# Single replacements in a minibinder against bacterial elongation factor Ts

Target, elongation factor Ts (possibly a single domain): MKKTANLEDIKKLRAETSAGVSDVTKALEEASNDLNKARELLKKRGAEIAEKKKERQTFEGIIDSYIHSNGKVGVLLSLLCETDFVARTDDFKSLAHEISMQIAAMEPSNVETLLKQAYIRDNSITIEQLIKQTIGKLGENIKVKEFTRFEL

Starting binder, 72 residues: SEGERRRERMVDSLYRFLYDLIIPLKMAFKEFLRRNGFSEENKKKLRKAHGKFIMALIATFNEIAKAIRAMQ

This is the structural model for those sequences.
């Protein structure tokens, strides 16, 4: 039986996950060309890569901020990674800002609770899983050090 | 592609709108609870109901985002 992944599915998953052609093709083959199953396999692989990297030291990162337009809610977030190079990437900056907005909207009481929250833009994953996907994409460990949320 | 980038900008705008809804709604609800003297038991029930509304709002916006991404 033919198990060849089609080009459109490969392109779509590469764009969504930034995984290489070989990994996407393998995931599609394992999923019997079921796009949703292949997507889940790629998410699982990202989490496995992140697990291997979780013990690596994180000395770099950024402070991100979000002030809601009404001026009455504000968040500061310390997000850490391993190198200044990754800290300057758009992917890392975007992750930090998504987490800051999540904190503003969903009011987690601490980092542990934040990590367990469903991500607003994709309720099929938690914030911890979003971070693990980004670790897999960028190749460096990433940790939420701390945050604070103010509300007037 | 250019079409995909345009649709992602629309999705980004949609979620900015969602954050602008959620944050004031939760603030107004907290004020409603503060002003009305409910028991702690009743506040828990009201927070649960409000939480269900917030989650339904998020789910609706996720469906709209899916529809935007499927256009053209």

The site on the target combines a largely nonpolar helical stretch (Met101, Ala104, Ala105, Met106), neighbouring strand and loop residues (His68, Lys72, Val73, Glu107, Glu151), and a loop running from Ala118 to Asn123. The binder has two helices, and the first makes most of the starting contacts. All structures and binding effects described here are model predictions, and experiments might show otherwise. Each round makes one replacement in the running best, initially the starting binder, and is compared with it.

Round 1. Binder isoleucine 23, which rests against target His68, Val73, Ala104 and Ala105 from the first helix, changes to leucine. Predicted affinity decreases, and isoleucine stays. Leu23 still meets His68 and Val73 but loses both alanines. The two side chains are equal in size, so the position of the branch probably matters to the fit.

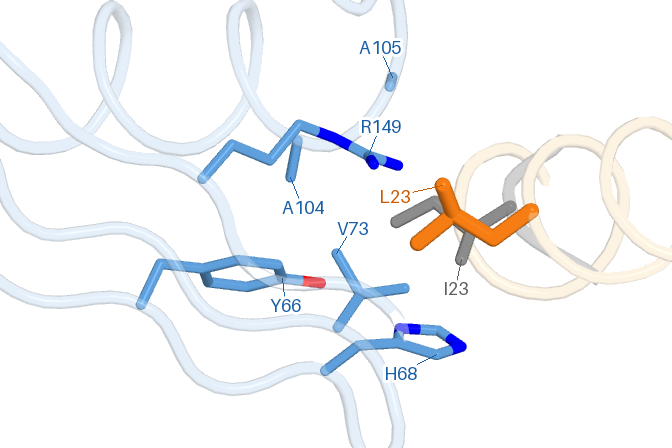
Isoleucine 23 (gray) to leucine (orange), with target residues including His68, Val73, Ala104 and Ala105 in blue. The close-ups each come from a single predicted structure, whose polar contacts are dashed; some don't hold up in repeat predictions, and the text doesn't count them.

Round 2. In the binder's second helix, methionine 55, which only grazes target Met106 and Asn123, changes to valine. Computed binding is about the same, and the replacement is not kept. Val55 has no stable contact with the target, suggesting that the methionine's marginal contacts contribute little.

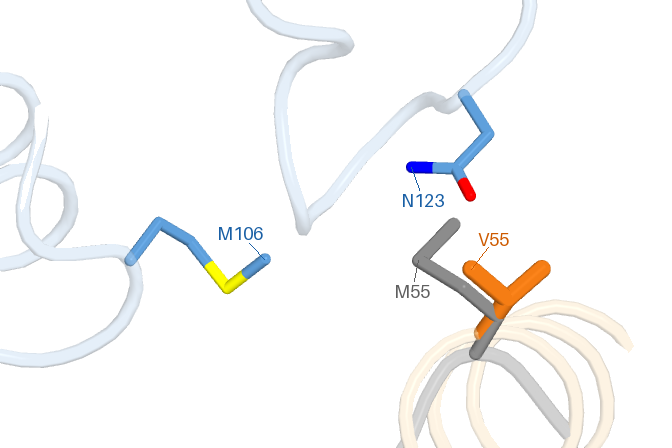
Methionine 55 to valine, with target Met106 and Asn123.

Round 3. Tyrosine 15 of the binder's first helix, lying against target Ile120 and Arg121, changes to phenylalanine. Predicted affinity increases, and this variant becomes the running best. Phe15 keeps both partners. Elsewhere, binder Ile54 now meets target Met106, and binder Asn62 contacts target Asn123 and hydrogen-bonds to its backbone. The ring appears sufficient here, and removing the hydroxyl may let the second helix settle closer.

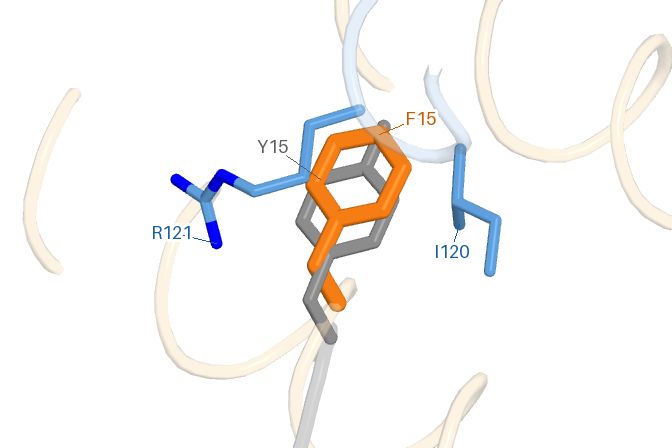
Tyrosine 15 to phenylalanine, with target Ile120 and Arg121.

Round 4. Binder lysine 26, in the first helix, changes to asparagine. The lysine hydrogen-bonds to the backbone of target Ala105 and lies against Glu107, forming a salt bridge. Computed binding goes up, and the replacement is carried forward. Asn26 retains only the backbone bond. A shorter, less flexible side chain may make that bond at lower cost, while binder Lys30 already offers Glu107 a charged partner.

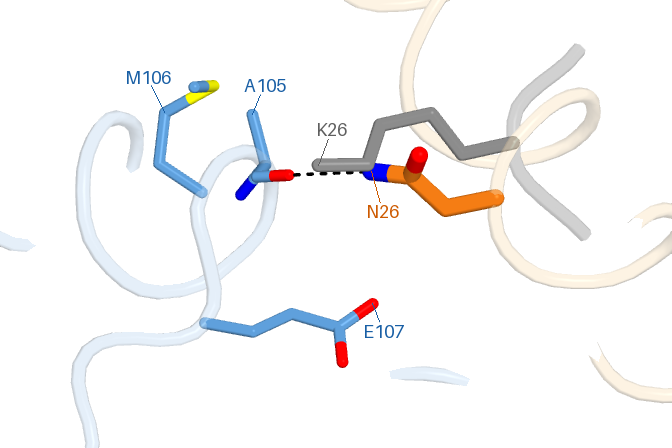
Lysine 26 to asparagine, with target Ala105, Met106 and Glu107.

Round 5. Isoleucine 58, through which the binder's second helix touches target Met106 and Ile120, changes to valine. Predicted affinity is essentially unchanged, so the running best keeps isoleucine. Val58, one carbon smaller, holds Ile120 but no longer reaches Met106, a contact that seems dispensable at this position.

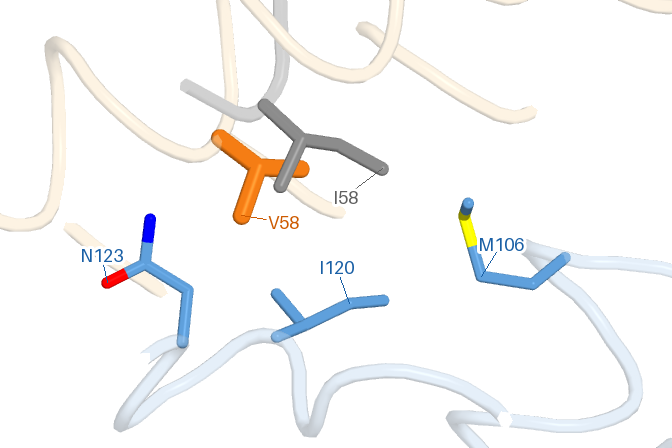
Isoleucine 58 to valine, with target Met106, Ile120 and Asn123.

Round 6. Binder asparagine 62, in the second helix, changes to glutamine. The asparagine hydrogen-bonds to the target backbone at Ile120, Asp122 and Asn123, and rests against Asn123. Computed binding goes down, and the variant is set aside. Gln62 bonds to the backbone of Ile120 and Arg121, while binder Phe15 loses target Ile120 and binder Ile23 gains target Tyr66. The extra methylene probably puts the amide out of register with the loop.

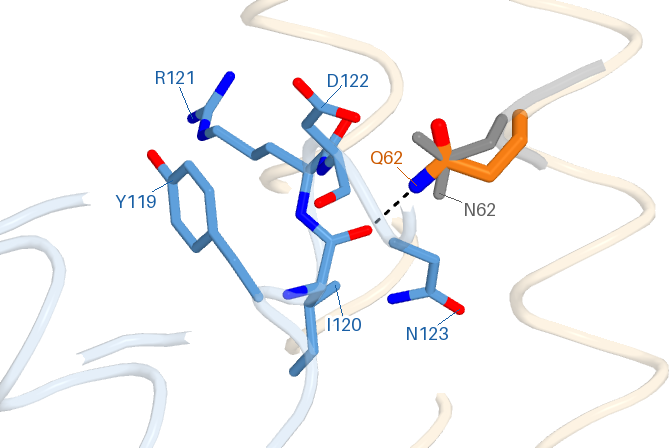
Asparagine 62 to glutamine, with the target loop from Tyr119 to Asn123.

Round 7. Proline 24, in the binder's first helix and only lightly in touch with target His68, changes to alanine. Predicted affinity increases, and Ala24 joins Phe15 and Asn26 in the running best. The alanine makes no lasting target contact itself. However, binder Tyr19 gains a hydrogen bond to target Glu98 and loses Ala105, binder Ile22 gains target Met106, and binder Ile23 loses target Val73. Proline interrupts helical hydrogen bonding, so the benefit plausibly comes from a more regular helix.

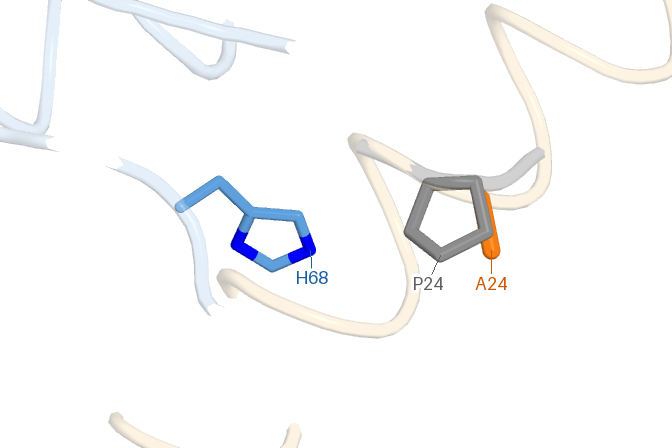
Proline 24 to alanine, with target His68.

Round 8. Binder asparagine 62, now bonded to the backbone of target Ile120 and Asn123 and still lying against Asn123, changes to tyrosine. The result is a decrease in predicted affinity, and asparagine remains. Tyr62 leans on target Asp122 without either bond. Binder Ile58 also loses target Ile120, and binder Arg16 comes near the like-charged target Arg121. The ring seems too bulky to take the amide's place beside the loop.

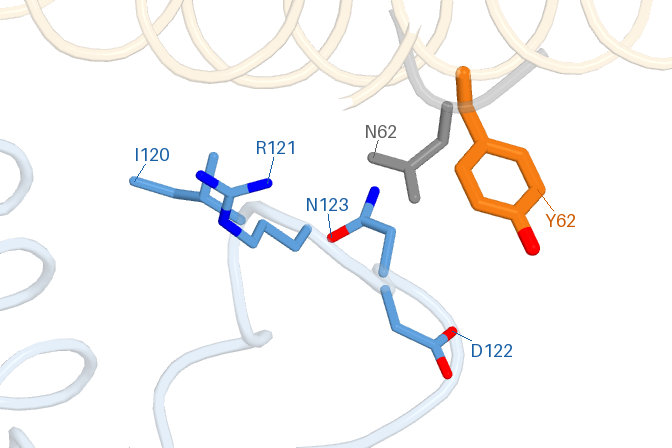
Asparagine 62 to tyrosine, with target Ile120, Arg121, Asp122 and Asn123.

Round 9. In the binder's first helix, tyrosine 19 changes to leucine. The tyrosine hydrogen-bonds to target Glu98 and touches Met101, Ile120 and Arg121. Computed binding stays about level, and tyrosine is retained. Leu19 sits against target Tyr66, Met101 and Ala105, and this alternative nonpolar packing may offset the lost bond and loop contacts.

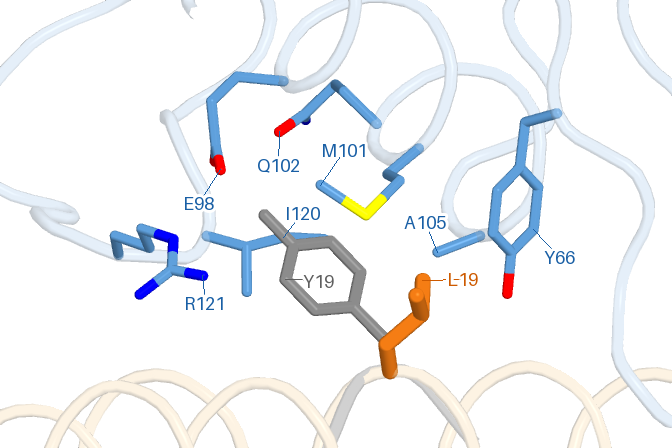
Tyrosine 19 to leucine, with target residues including Tyr66, Glu98, Met101, Ala105, Ile120 and Arg121.

Round 10. Binder lysine 43, a second-helix residue with no persistent target contact, changes to alanine. There is no appreciable change in predicted affinity, and the running best stands. Ala43 is likewise out of contact, consistent with a position outside the interface.

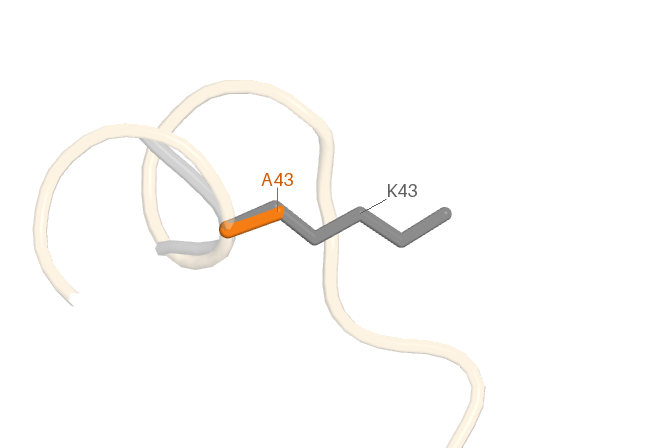
Lysine 43 to alanine, with the earlier binder overlaid on the new pose and no target residue near enough to draw.

Round 11. Binder isoleucine 23, now in contact with target His68, Ala104 and Ala105, changes to glutamine. Computed binding goes down, so isoleucine is kept. Gln23 touches His68 and hydrogen-bonds to the backbone of Ala104. Binder Ile22 loses target Met106, and binder Lys30 takes over from Met27 in packing against target Glu151. The new bond apparently does not repay the loss of nonpolar packing on the two alanines, which leucine also gives up.

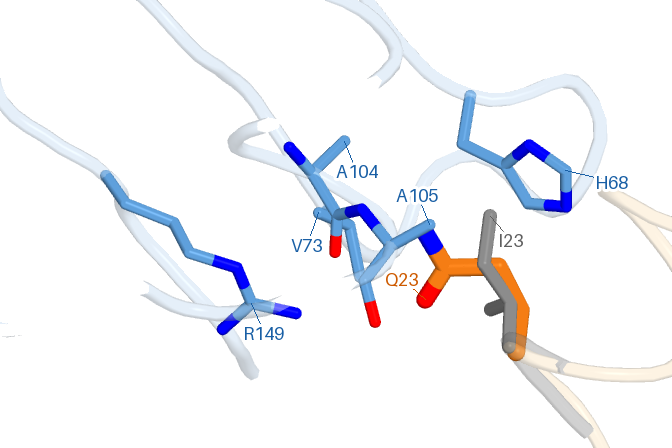
Isoleucine 23 to glutamine, overlaid in the new pose, with target His68, Val73, Ala104, Ala105 and Arg149.

Round 12. Leucine 18, which sits against target Ile120 from the binder's first helix, changes to glutamine. Predicted affinity decreases, and the replacement is dropped. Gln18 only brushes Ile120. Binder Phe15 and Ile22 lose target Ile120 and Met106 respectively, although binder Tyr19 regains target Ala105. A polar amide probably loosens the hydrophobic cluster around Ile120.

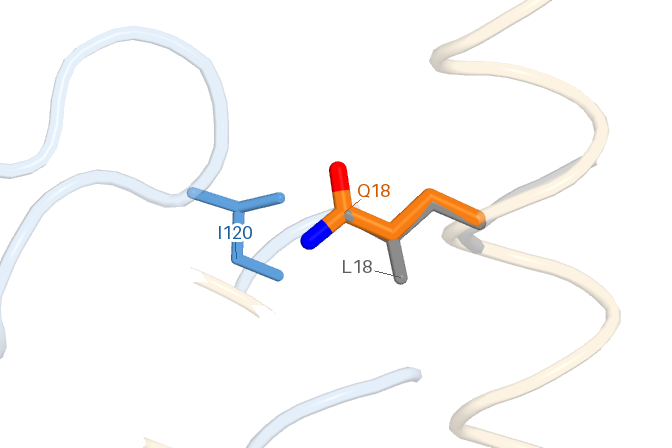
Leucine 18 to glutamine, overlaid in the new pose, with target Ile120.

Round 13. Binder asparagine 62, with its backbone bonds to target Ile120 and Asn123, changes to valine. With this replacement computed binding goes down, leaving the running best as it is. Val62 makes only glancing contact with target Ile120, Arg121 and Asn123. Its side chain cannot hydrogen-bond, and together with the glutamine and tyrosine results this suggests that the loop needs both an amide and the appropriate reach.

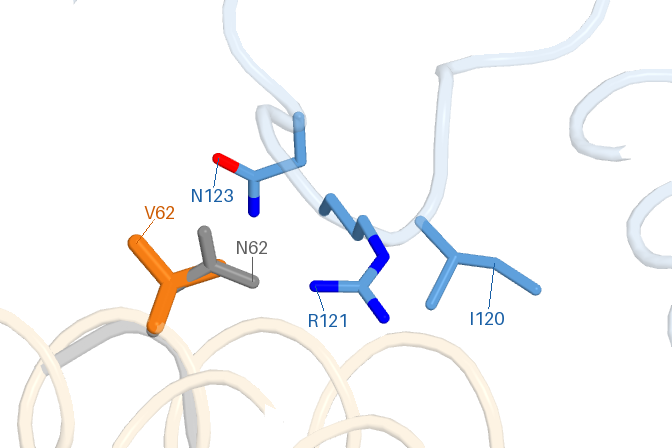
Asparagine 62 to valine, overlaid in the new pose, with target Ile120, Arg121 and Asn123.

Round 14. Binder methionine 55 to valine recurs, this time in a design where the methionine lightly brushes target Met106 and Ala118. Predicted affinity holds roughly steady, and methionine stays. Val55 again lacks a stable target contact, while binder Tyr19 picks up target Ala105. The choice between these two residues seems unimportant in either background.

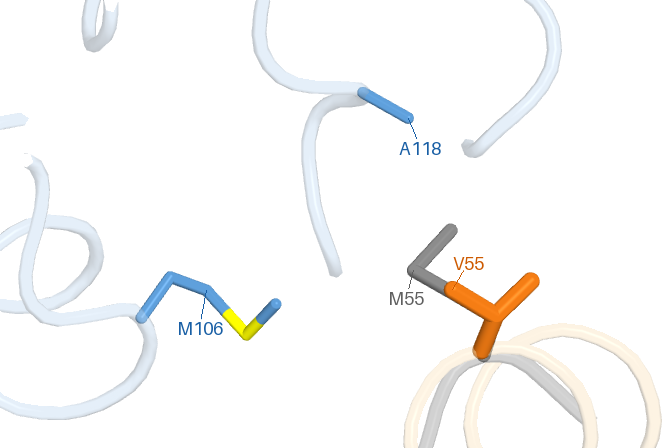
Methionine 55 to valine, with target Met106 and Ala118.

Round 15. Binder tyrosine 19, bonded to target Glu98 and touching Met101, Ile120 and Arg121, changes to alanine. Predicted affinity decreases, and the running best keeps tyrosine. Ala19 scarcely reaches target Met101 and Ala105. Since leucine is tolerated here, the likely cause is the loss of hydrophobic bulk more than of the hydrogen bond.

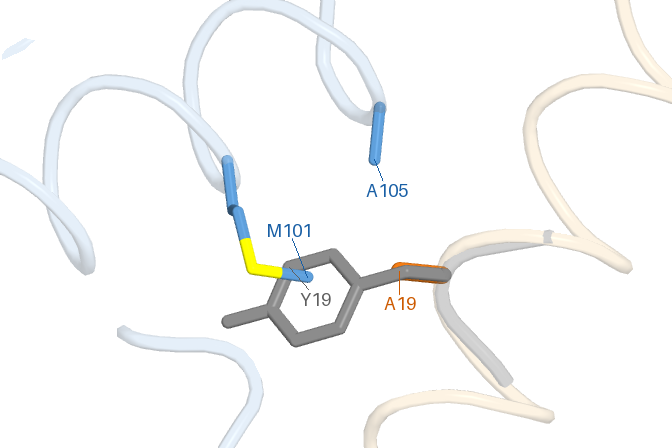
Tyrosine 19 to alanine, overlaid in the new pose, with target Met101 and Ala105.

Round 16. Binder asparagine 26, which hydrogen-bonds to the backbone of target Ala105, changes to leucine. Computed binding goes down, and asparagine is retained. Leu26 loses the bond and lies against target Glu107. Lysine and asparagine can both donate a hydrogen bond to the backbone, whereas leucine cannot and is probably a poor neighbour for a carboxylate.

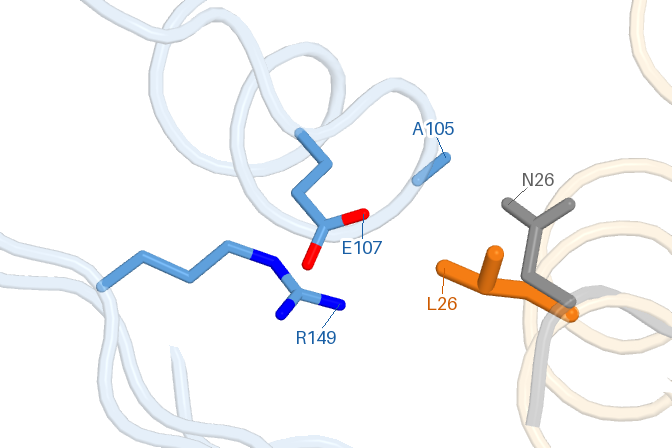
Asparagine 26 to leucine, with target Ala105, Glu107 and Arg149.

The best design overall carries tyrosine 15 to phenylalanine, lysine 26 to asparagine and proline 24 to alanine. Its predicted affinity is far higher than that of the starting binder, and its interface is modelled with confidence.

Final binder: SEGERRRERMVDSLFRFLYDLIIALNMAFKEFLRRNGFSEENKKKLRKAHGKFIMALIATFNEIAKAIRAMQ

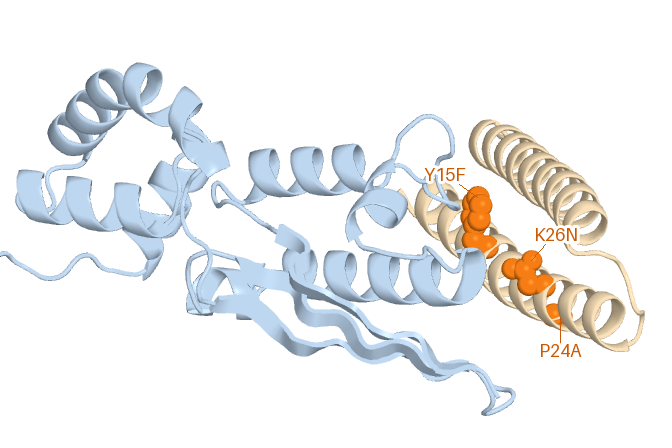
The whole final complex, with the target in pale blue, the binder in pale orange and the side chains that differ from the start as orange spheres.

Against this target, the predictions favor a hydrophobic helical face flanked by short polar side chains that reach the target backbone. Binder Phe15, Leu18, Tyr19 and Ile58 gather around target Ile120, while binder Ile22, Ile23, Ile54 and Ile58 cover the target stretch from Ala104 to Met106. Position 15 does better with phenylalanine than tyrosine, and position 18 with leucine than glutamine. Position 19 appears to need bulk, from tyrosine or leucine, position 23 prefers the shape of isoleucine, and position 58 accepts isoleucine or valine.

Asparagine is the favored residue among those tried at binder positions 26 and 62, where it bonds to the target backbone at Ala105 and at Ile120 and Asn123 respectively. Salt bridges link binder Asp12 to target Arg121 and binder Lys30 to target Glu107 and Glu151, though no round tests their worth. The replacements at binder positions 43 and 55 make little difference. The predictions argue against proline at 24, glutamine at 18 or 23, leucine at 23 or 26, alanine at 19, and a longer, bulkier or nonpolar side chain at 62.